# Ranking minibinder variants against a DjlA N-terminal domain-containing protein

The target is a co-chaperone DjlA N-terminal domain-containing protein from Alphaproteobacteria.

Target sequence: MTNRYSIIDLLKPLALTVIIDNKIRDPELSEFVVQADGVLELLGYGDVMTRQSILAWYYEHETELVARIKDARKNTYVLTALTRFKDDDMAVEAMYDAMLAISISDKEYHEHESDLVKSAASLWGYERPPFQVTGRK

Starting binder, the first template: RINWMIFMRLNLFIMILGLITGKEYPTPDSMNEDVLKAWFKELISIIEEKAKSGDPQLIQLLERAKESYKRFFN

The two are predicted to dock like this:
């Protein structure tokens, strides 16, 4: 059960949520650590990492993740990371909630969710994200 | 494990409520299911009262919170 996903599988979508908004802010990174800790616990990885080691993991991978988001193949990279979970309802639900919490953590009001959160919702079949201020129609 | 999902979802709804209202709300510090259920009921009550203003975001939040409560506790 704990062997289904690697640590990278679980942390990458969450870390991308921090990076893709073009700003690394203390609230988003702090929320990433909280949410990653919660996702790991929920999915049976609770003894694998501490919050300190999650933060260390982020700094270890930050440069590569930033480079991947700037690369012409970023859409494939992002889609591959999200598709990893598509047949696992519990993982998808936990991951989507975590990504949303990270994306709103800086307390700035936005009329739209981030493009990454929207892409995840579309891929994973969510029809009604909590923050849908510009409804169709 | 389910208590972790309840805890995380409850915190998410509290965070969203704070964003909509511009206020800061307390969060639970317990994983006990009965405690989390009570927090969820209280949160729904708070959102329901504020949604009387007609704010579409609060009405949507209320709907989602009630759906989650039903899923977890019914």
């Amino acid at each position: 059960m704990t062997n289904r996903y690697s640590i990278i599988d679980l942390l990458k979508p969450l870390a991308l949520t921090v990076i893709i908004d073009n700003k690394i802010r203390d609230p988003e990174l702090s929320e990433f650590v909280v949410q990653a800790d919660g996702v790991l616990e929920l999915l049976g990885y609770g003894d694998v990492m501490t919050r300190q080691s999650i933060l260390a993991w982020y700094y270890e991978h930050e440069t590569e993740l930033v480079a991947r988001i700037k690369d012409a193949r970023k859409n494939t990279y992002v889609l591959t990371a999200l598709t990893r979970f598509k047949d696992d309802d519990m993982a998808v639900e936990a991951m989507y909630d975590a990504m949303l919490a990270i994306s709103i953590s800086d307390k700035e009001y936005h009329e739209h969710e981030s493009d990454l959160v929207k892409s995840a919702a579309s891929l994973w079949g969510y029809e009604r994200p909590p923050f849908q201020v510009t409804g169709r129609k | 494990r389910i208590n972790w999902m309840i805890f995380m979802r409850l915190n998410l709804f509290i965070m969203i409520l704070g964003l909509i209202t511009g206020k800061e709300y307390p969060t639970p510090d317990s994983m006990n299911e009965d405690v989390l259920k009570a927090w969820f009921k209280e949160l729904i009550s708070i959102i329901e009262e504020k949604a009387k203003s007609g704010d579409p975001q609060l009405i949507q939040l209320l709907e989602r919170a009630k759906e989650s409560y039903k899923r977890f506790f019914n």

All structures and changes in binding described here are computed predictions, not experimental observations.

## Trial 1: Met5→Phe + Arg9→Ile

In the binder's first helix, Met5 rests against target Leu42 and Glu93, while Arg9 forms salt bridges with target Glu93 and Asp97. The double mutant ranks far lower, and the template stays. The calculation cannot place this variant reliably on the target. Removing a positive charge from an acidic patch is a plausible cause, although the bulkier Phe5 may contribute.

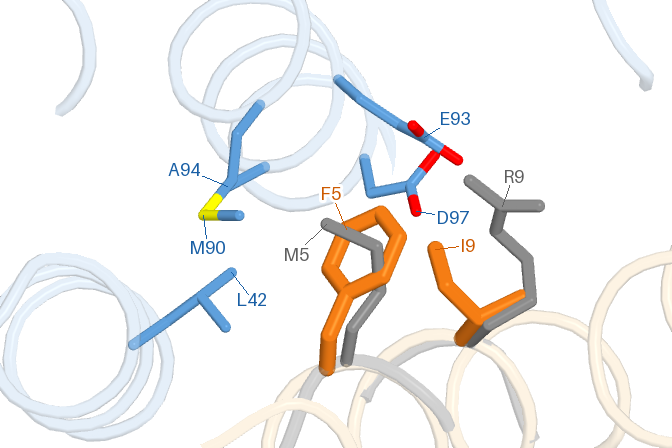
Met5→Phe + Arg9→Ile overlaid on the template's pose, with old side chains gray, new ones orange, and target residues, including Leu42, Glu93 and Asp97, blue. Throughout, dashed lines are the polar contacts of just the one model drawn; the description keeps to bonds found in a majority of the models.

## Trial 2: Arg64→Asp

Arg64, in the binder's third helix, has no stable contact with the target. Aspartate brings a large predicted gain, and this variant becomes the template.

Asp64 lies against target Val133 and Thr134, hydrogen-bonding to the Val133 backbone and to Thr134. Binder Arg9, Leu12 and Phe13 now also touch Val133, while Met8 leaves target Gly38. The short carboxylate probably anchors this target loop where the first helix can reach it.

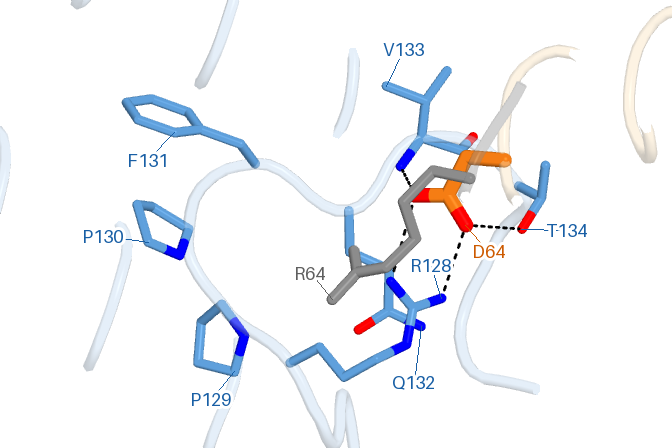
Arg64→Asp beside the target stretch from Arg128 to Thr134.

## Trial 3: Asp64→Leu + Arg71→Leu

Along the third helix, Asp64 holds target Val133 and Thr134, and Arg71 pairs with target Glu93. The calculation strongly disfavors the two leucines, so neither is kept. Leu64 touches target Pro130 instead, Leu71 finds no lasting partner, and the first helix loses target Val133. Leucine's side chain cannot replace either polar interaction, so both mutations may share the cost.

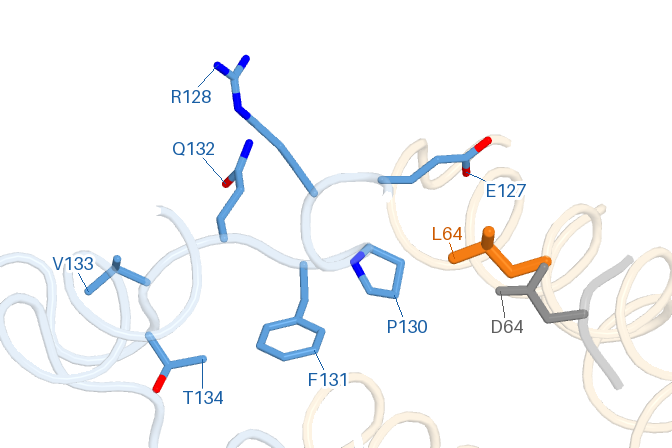
Asp64→Leu near target Pro130, Val133 and Thr134.

## Trial 4: Arg1→Lys + Ser68→Arg

Arg1, at the binder's N-terminus, only grazes target Glu41, and Ser68 in the third helix just reaches target Thr134. This variant is a much poorer predicted binder and is set aside.

Lys1 brushes target Leu42, and Arg68 gains a salt bridge with target Glu93. However, three binder contacts with the target disappear: Phe13 with Val133, and the hydrogen bonds from Gln60 to Arg128 and Asp64 to Thr134. The new charge pair apparently cannot offset a looser hold on the loop.

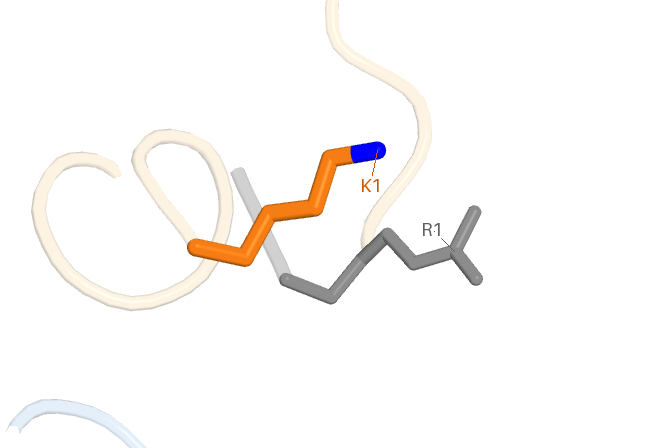
Arg1→Lys, with no target residue close enough to draw.

## Trial 5: Met15→Lys + Gln60→Ser

Met15 in the first helix covers target Ala101, Ile104 and Ser105, while Gln60 in the third lies along target Arg128 and hydrogen-bonds to it. The result is a predicted loss, leaving the template unchanged. Lys15 forms a salt bridge with target Glu31 but retains only Ile104 of the earlier partners. Ser60 keeps just the hydrogen bond. Reduced packing at either site could be responsible.

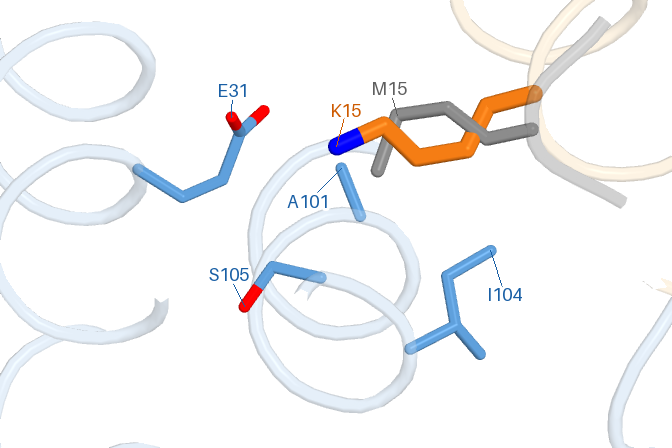
Met15→Lys among target Glu31, Ala101, Ile104 and Ser105.

## Trial 6: Gln57→Glu

Gln57, in the third helix, leans on target Phe131. Glutamate ranks lower and is not adopted. It hardly reaches the ring, binder Leu19 also loses Phe131, and Asp64 loses its hydrogen bonds to target Val133 and Thr134. A negative charge beside the aromatic ring may unsettle the loop.

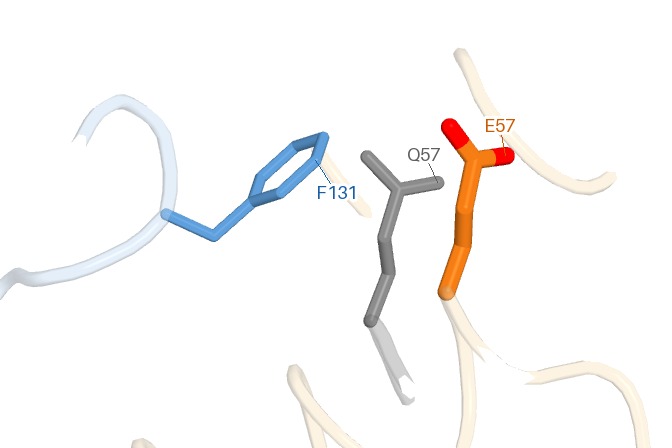
Gln57→Glu next to target Phe131.

## Trial 7: Ile16→Val

Ile16 meets target Phe131 from the first helix. Trimming it by one carbon causes a large predicted loss, so isoleucine stays. Val16 still touches Phe131, but binder Asp64 no longer hydrogen-bonds to target Val133 or Thr134. The extra carbon may help position the loop for bonds made elsewhere.

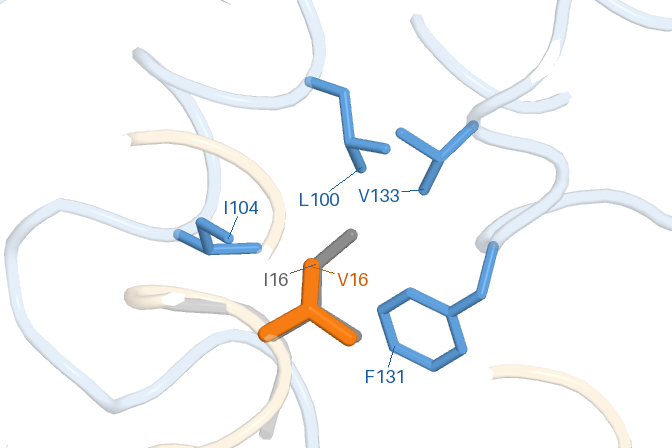
Ile16→Val with target Leu100, Ile104, Phe131 and Val133.

## Trial 8: Gln60→Tyr

Binder Gln60 offers target Arg128 both packing and a hydrogen bond. The tyrosine variant is a poorer predicted binder and is dropped. Its ring still rests against Arg128, but the hydrogen bond is gone, which probably accounts for the difference.

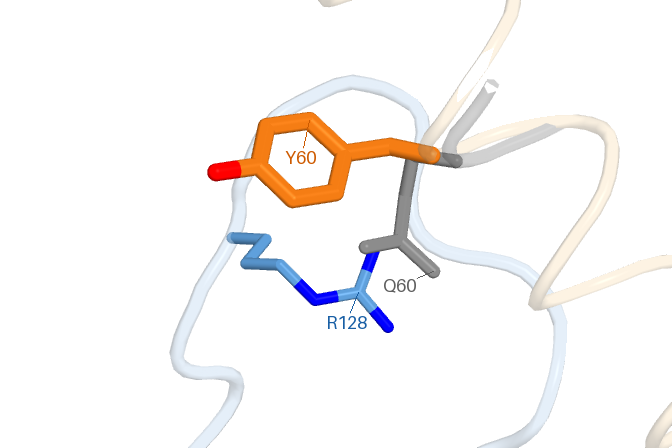
Gln60→Tyr beside target Arg128.

## Trial 9: Arg1→Ser + Ile20→Leu

Binder Arg1 makes only glancing contact with target Glu41, and Ile20 in the first helix has no consistent target partner. The calculation favors this pair, and both mutations enter the template. Ser1 merely skims target Leu42, whereas Leu20 joins the side chains around target Phe131. That added hydrophobic contact is the likelier explanation, though neither mutation is tested alone.

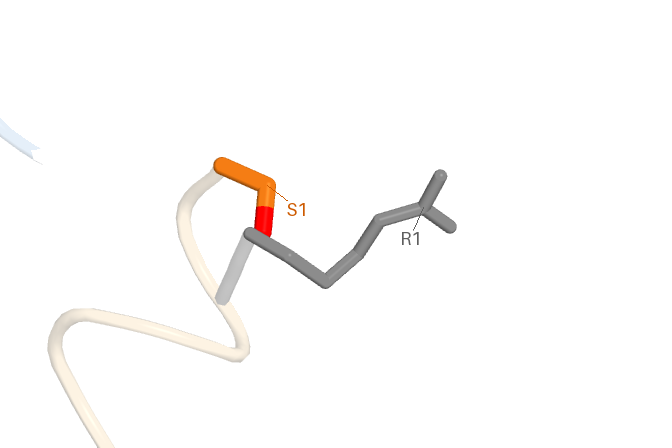
Arg1→Ser, with no target residue near enough to show.

## Trial 10: Trp4→Leu + Ile47→Val

Trp4 in the first helix lies against target Glu41, while Ile47 in the second helix makes no stable target contact. The variant ranks higher and becomes the template. Leu4 touches both Glu41 and Leu42 of the target, and binder Met8 also gains Leu42, although Gln60 loses its packing against target Arg128. Leucine may fit this patch better than bulky tryptophan, but an indirect contribution from Val47 cannot be excluded.

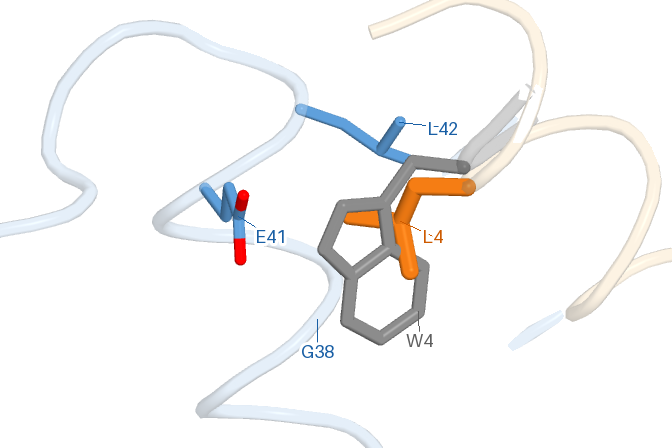
Trp4→Leu facing target Gly38, Glu41 and Leu42.

## Trial 11: Phe13→Met + Leu58→Phe

Phe13 in the first helix contacts target Val133, and Leu58 in the third has no regular target partner. A large predicted loss follows, and the template is retained.

The binder shifts, with Met13 and Arg9 losing target Val133, Leu19 losing target Glu108, and Gln57 losing target Phe131. Arg9 gains a salt bridge with target Glu93, and binder Leu61 reaches Phe131. Either removing the ring at position 13 or adding one at 58 could drive the rearrangement.

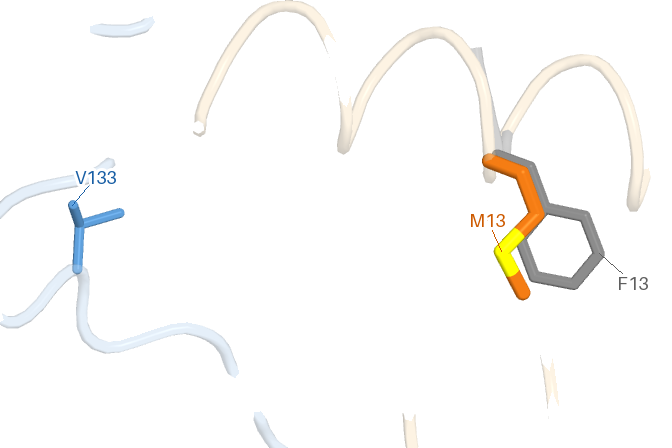
Phe13→Met near target Val133.

## Trial 12: Arg9→Asn + Leu12→Trp

Binder Arg9 pairs with target Asp97 and touches Val133, while Leu12 nestles among target Asp97, Leu100, Ala101 and Val133. The combination ranks far lower and is discarded. No dependable binding arrangement emerges. Asparagine lacks the charge for a salt bridge, and tryptophan may overfill leucine's site.

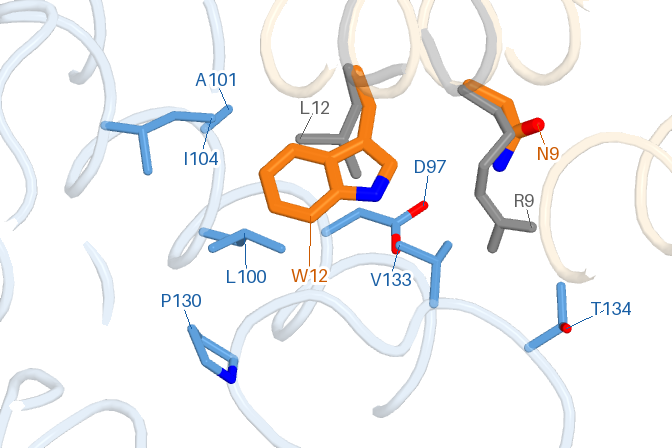
Arg9→Asn + Leu12→Trp overlaid on the template's pose, near target Asp97, Leu100, Ala101 and Val133.

## Trial 13: Asp64→Tyr

Binder Asp64 now contacts target Gln132, Val133 and Thr134, hydrogen-bonding to the backbone of the latter two and to the threonine side chain. Tyrosine is strongly disfavored by the calculation, so aspartate remains. Tyr64 settles against target Phe131 without those bonds, and binder Arg9 and Phe13 lose Val133. New contacts elsewhere, including an Arg9 salt bridge to target Glu93, seem unable to replace the polar anchor.

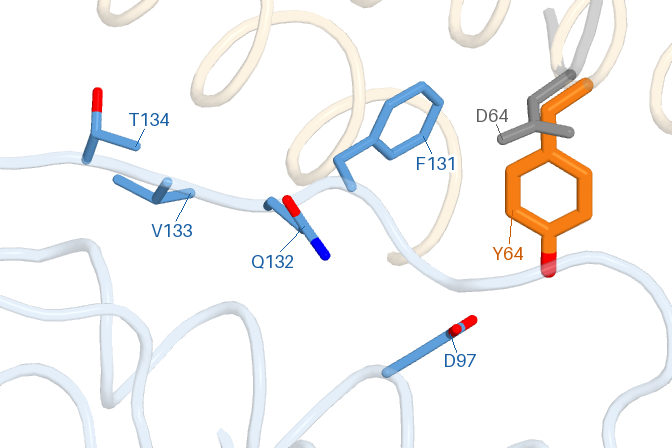
Asp64→Tyr with target Asp97 and Phe131 through Thr134.

## Trial 14: Leu4→Lys + Asp64→Gly

Binder Leu4 sits against target Glu41 and Leu42, and Asp64 secures the target loop around Val133. This variant ranks lower and is not carried forward. Lys4 keeps both contacts and adds a salt bridge to Glu41. Gly64 scarcely reaches target Thr134, and binder Gln60 loses target Arg128 and Gln132. Given the other variants at position 64, the missing carboxylate is the likelier cause.

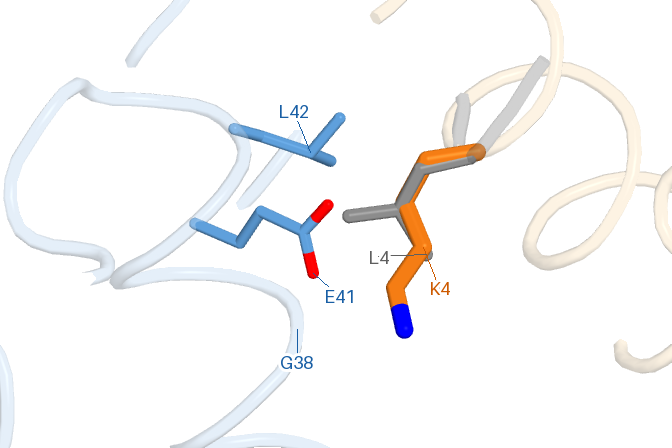
Leu4→Lys beside target Gly38, Glu41 and Leu42.

## Trial 15: Arg9→Phe

Binder Arg9 links target Asp97, through a salt bridge, with target Val133, through packing. Phenylalanine makes a much poorer predicted binder, and the template stands. The variant has no well-defined position on the target. This single mutation isolates the importance of Arg9, probably because a nonpolar ring cannot complement the acidic surface.

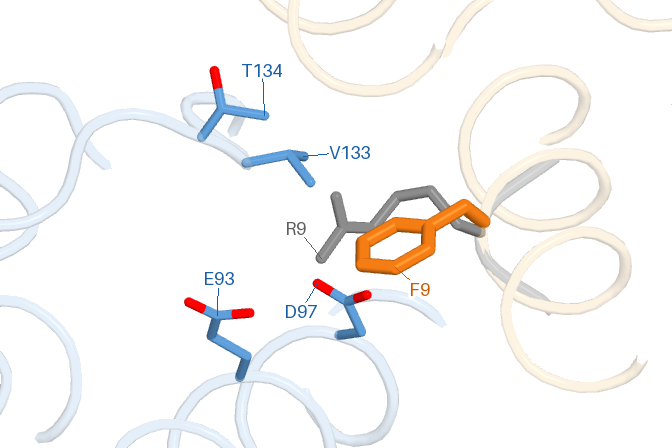
Arg9→Phe overlaid on the template's pose, near target Glu93, Asp97, Val133 and Thr134.

## Trial 16: Arg9→Ile + Arg71→Ile

Binder Arg9 and Arg71 form salt bridges with target Asp97 and Glu93, respectively. Replacing both gives a large predicted loss, and the arginines stay. The modelled complex is too uncertain to assign contacts, but leaving both acids without their partners is a likely reason.

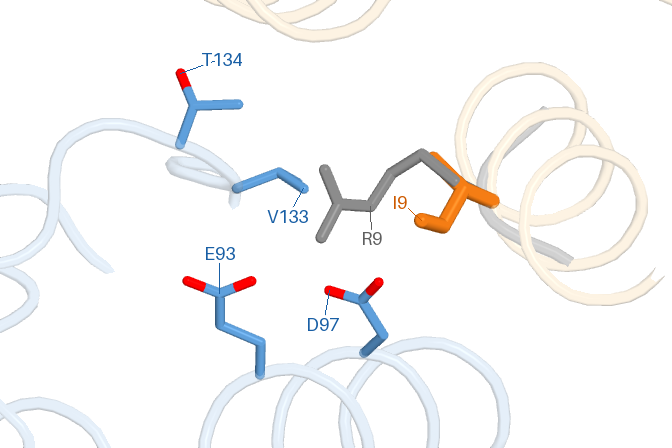
Arg9→Ile overlaid on the template's pose, beside target Glu93, Asp97, Val133 and Thr134.

## The resulting design

The best design comes from trial 10 and carries Arg1→Ser + Trp4→Leu + Ile20→Leu + Ile47→Val + Arg64→Asp. It ranks far higher than the start, and its interface is predicted with confidence.

Final sequence: SINLMIFMRLNLFIMILGLLTGKEYPTPDSMNEDVLKAWFKELISIVEEKAKSGDPQLIQLLEDAKESYKRFFN

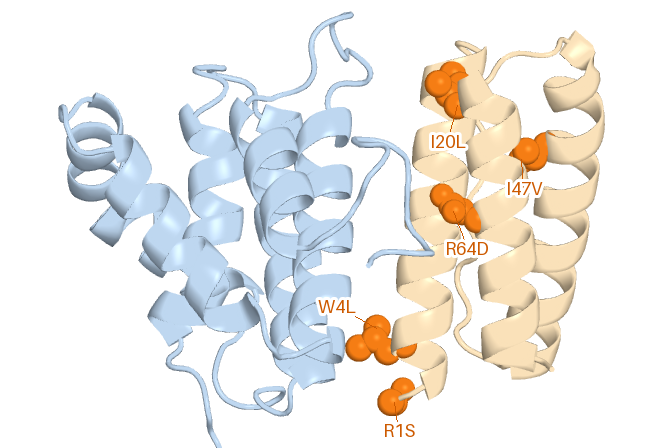
The final complex, with the target pale blue, the binder pale orange, and side chains that differ from the start as orange spheres.

## What this target wants from a binder

The predictions favor a firm hold on the target loop from Arg128 to Thr134. On the binder, this means aspartate at 64, a hydrogen-bonding side chain at 60, and neutral glutamine rather than glutamate at 57. Hydrophobic Ile16, Leu19 and Leu20 surround target Phe131, while Phe13 meets target Val133.

Against the target's helices, the calculation favors arginine at binder position 9 for target Asp97, accompanied by Arg71 for target Glu93. Medium-sized nonpolar side chains supply the packing: Leu4 and Met8 at target Leu42, and Leu12 and Met15 around target Ala101. Evidence for positions 4, 12, 13, 15, 20 and 71 comes from paired mutations and is less certain.

The predictions argue against replacing binder Arg9 or Asp64, shortening Ile16, or adding salt bridges in variants that give up existing packing or hydrogen bonds to the target loop.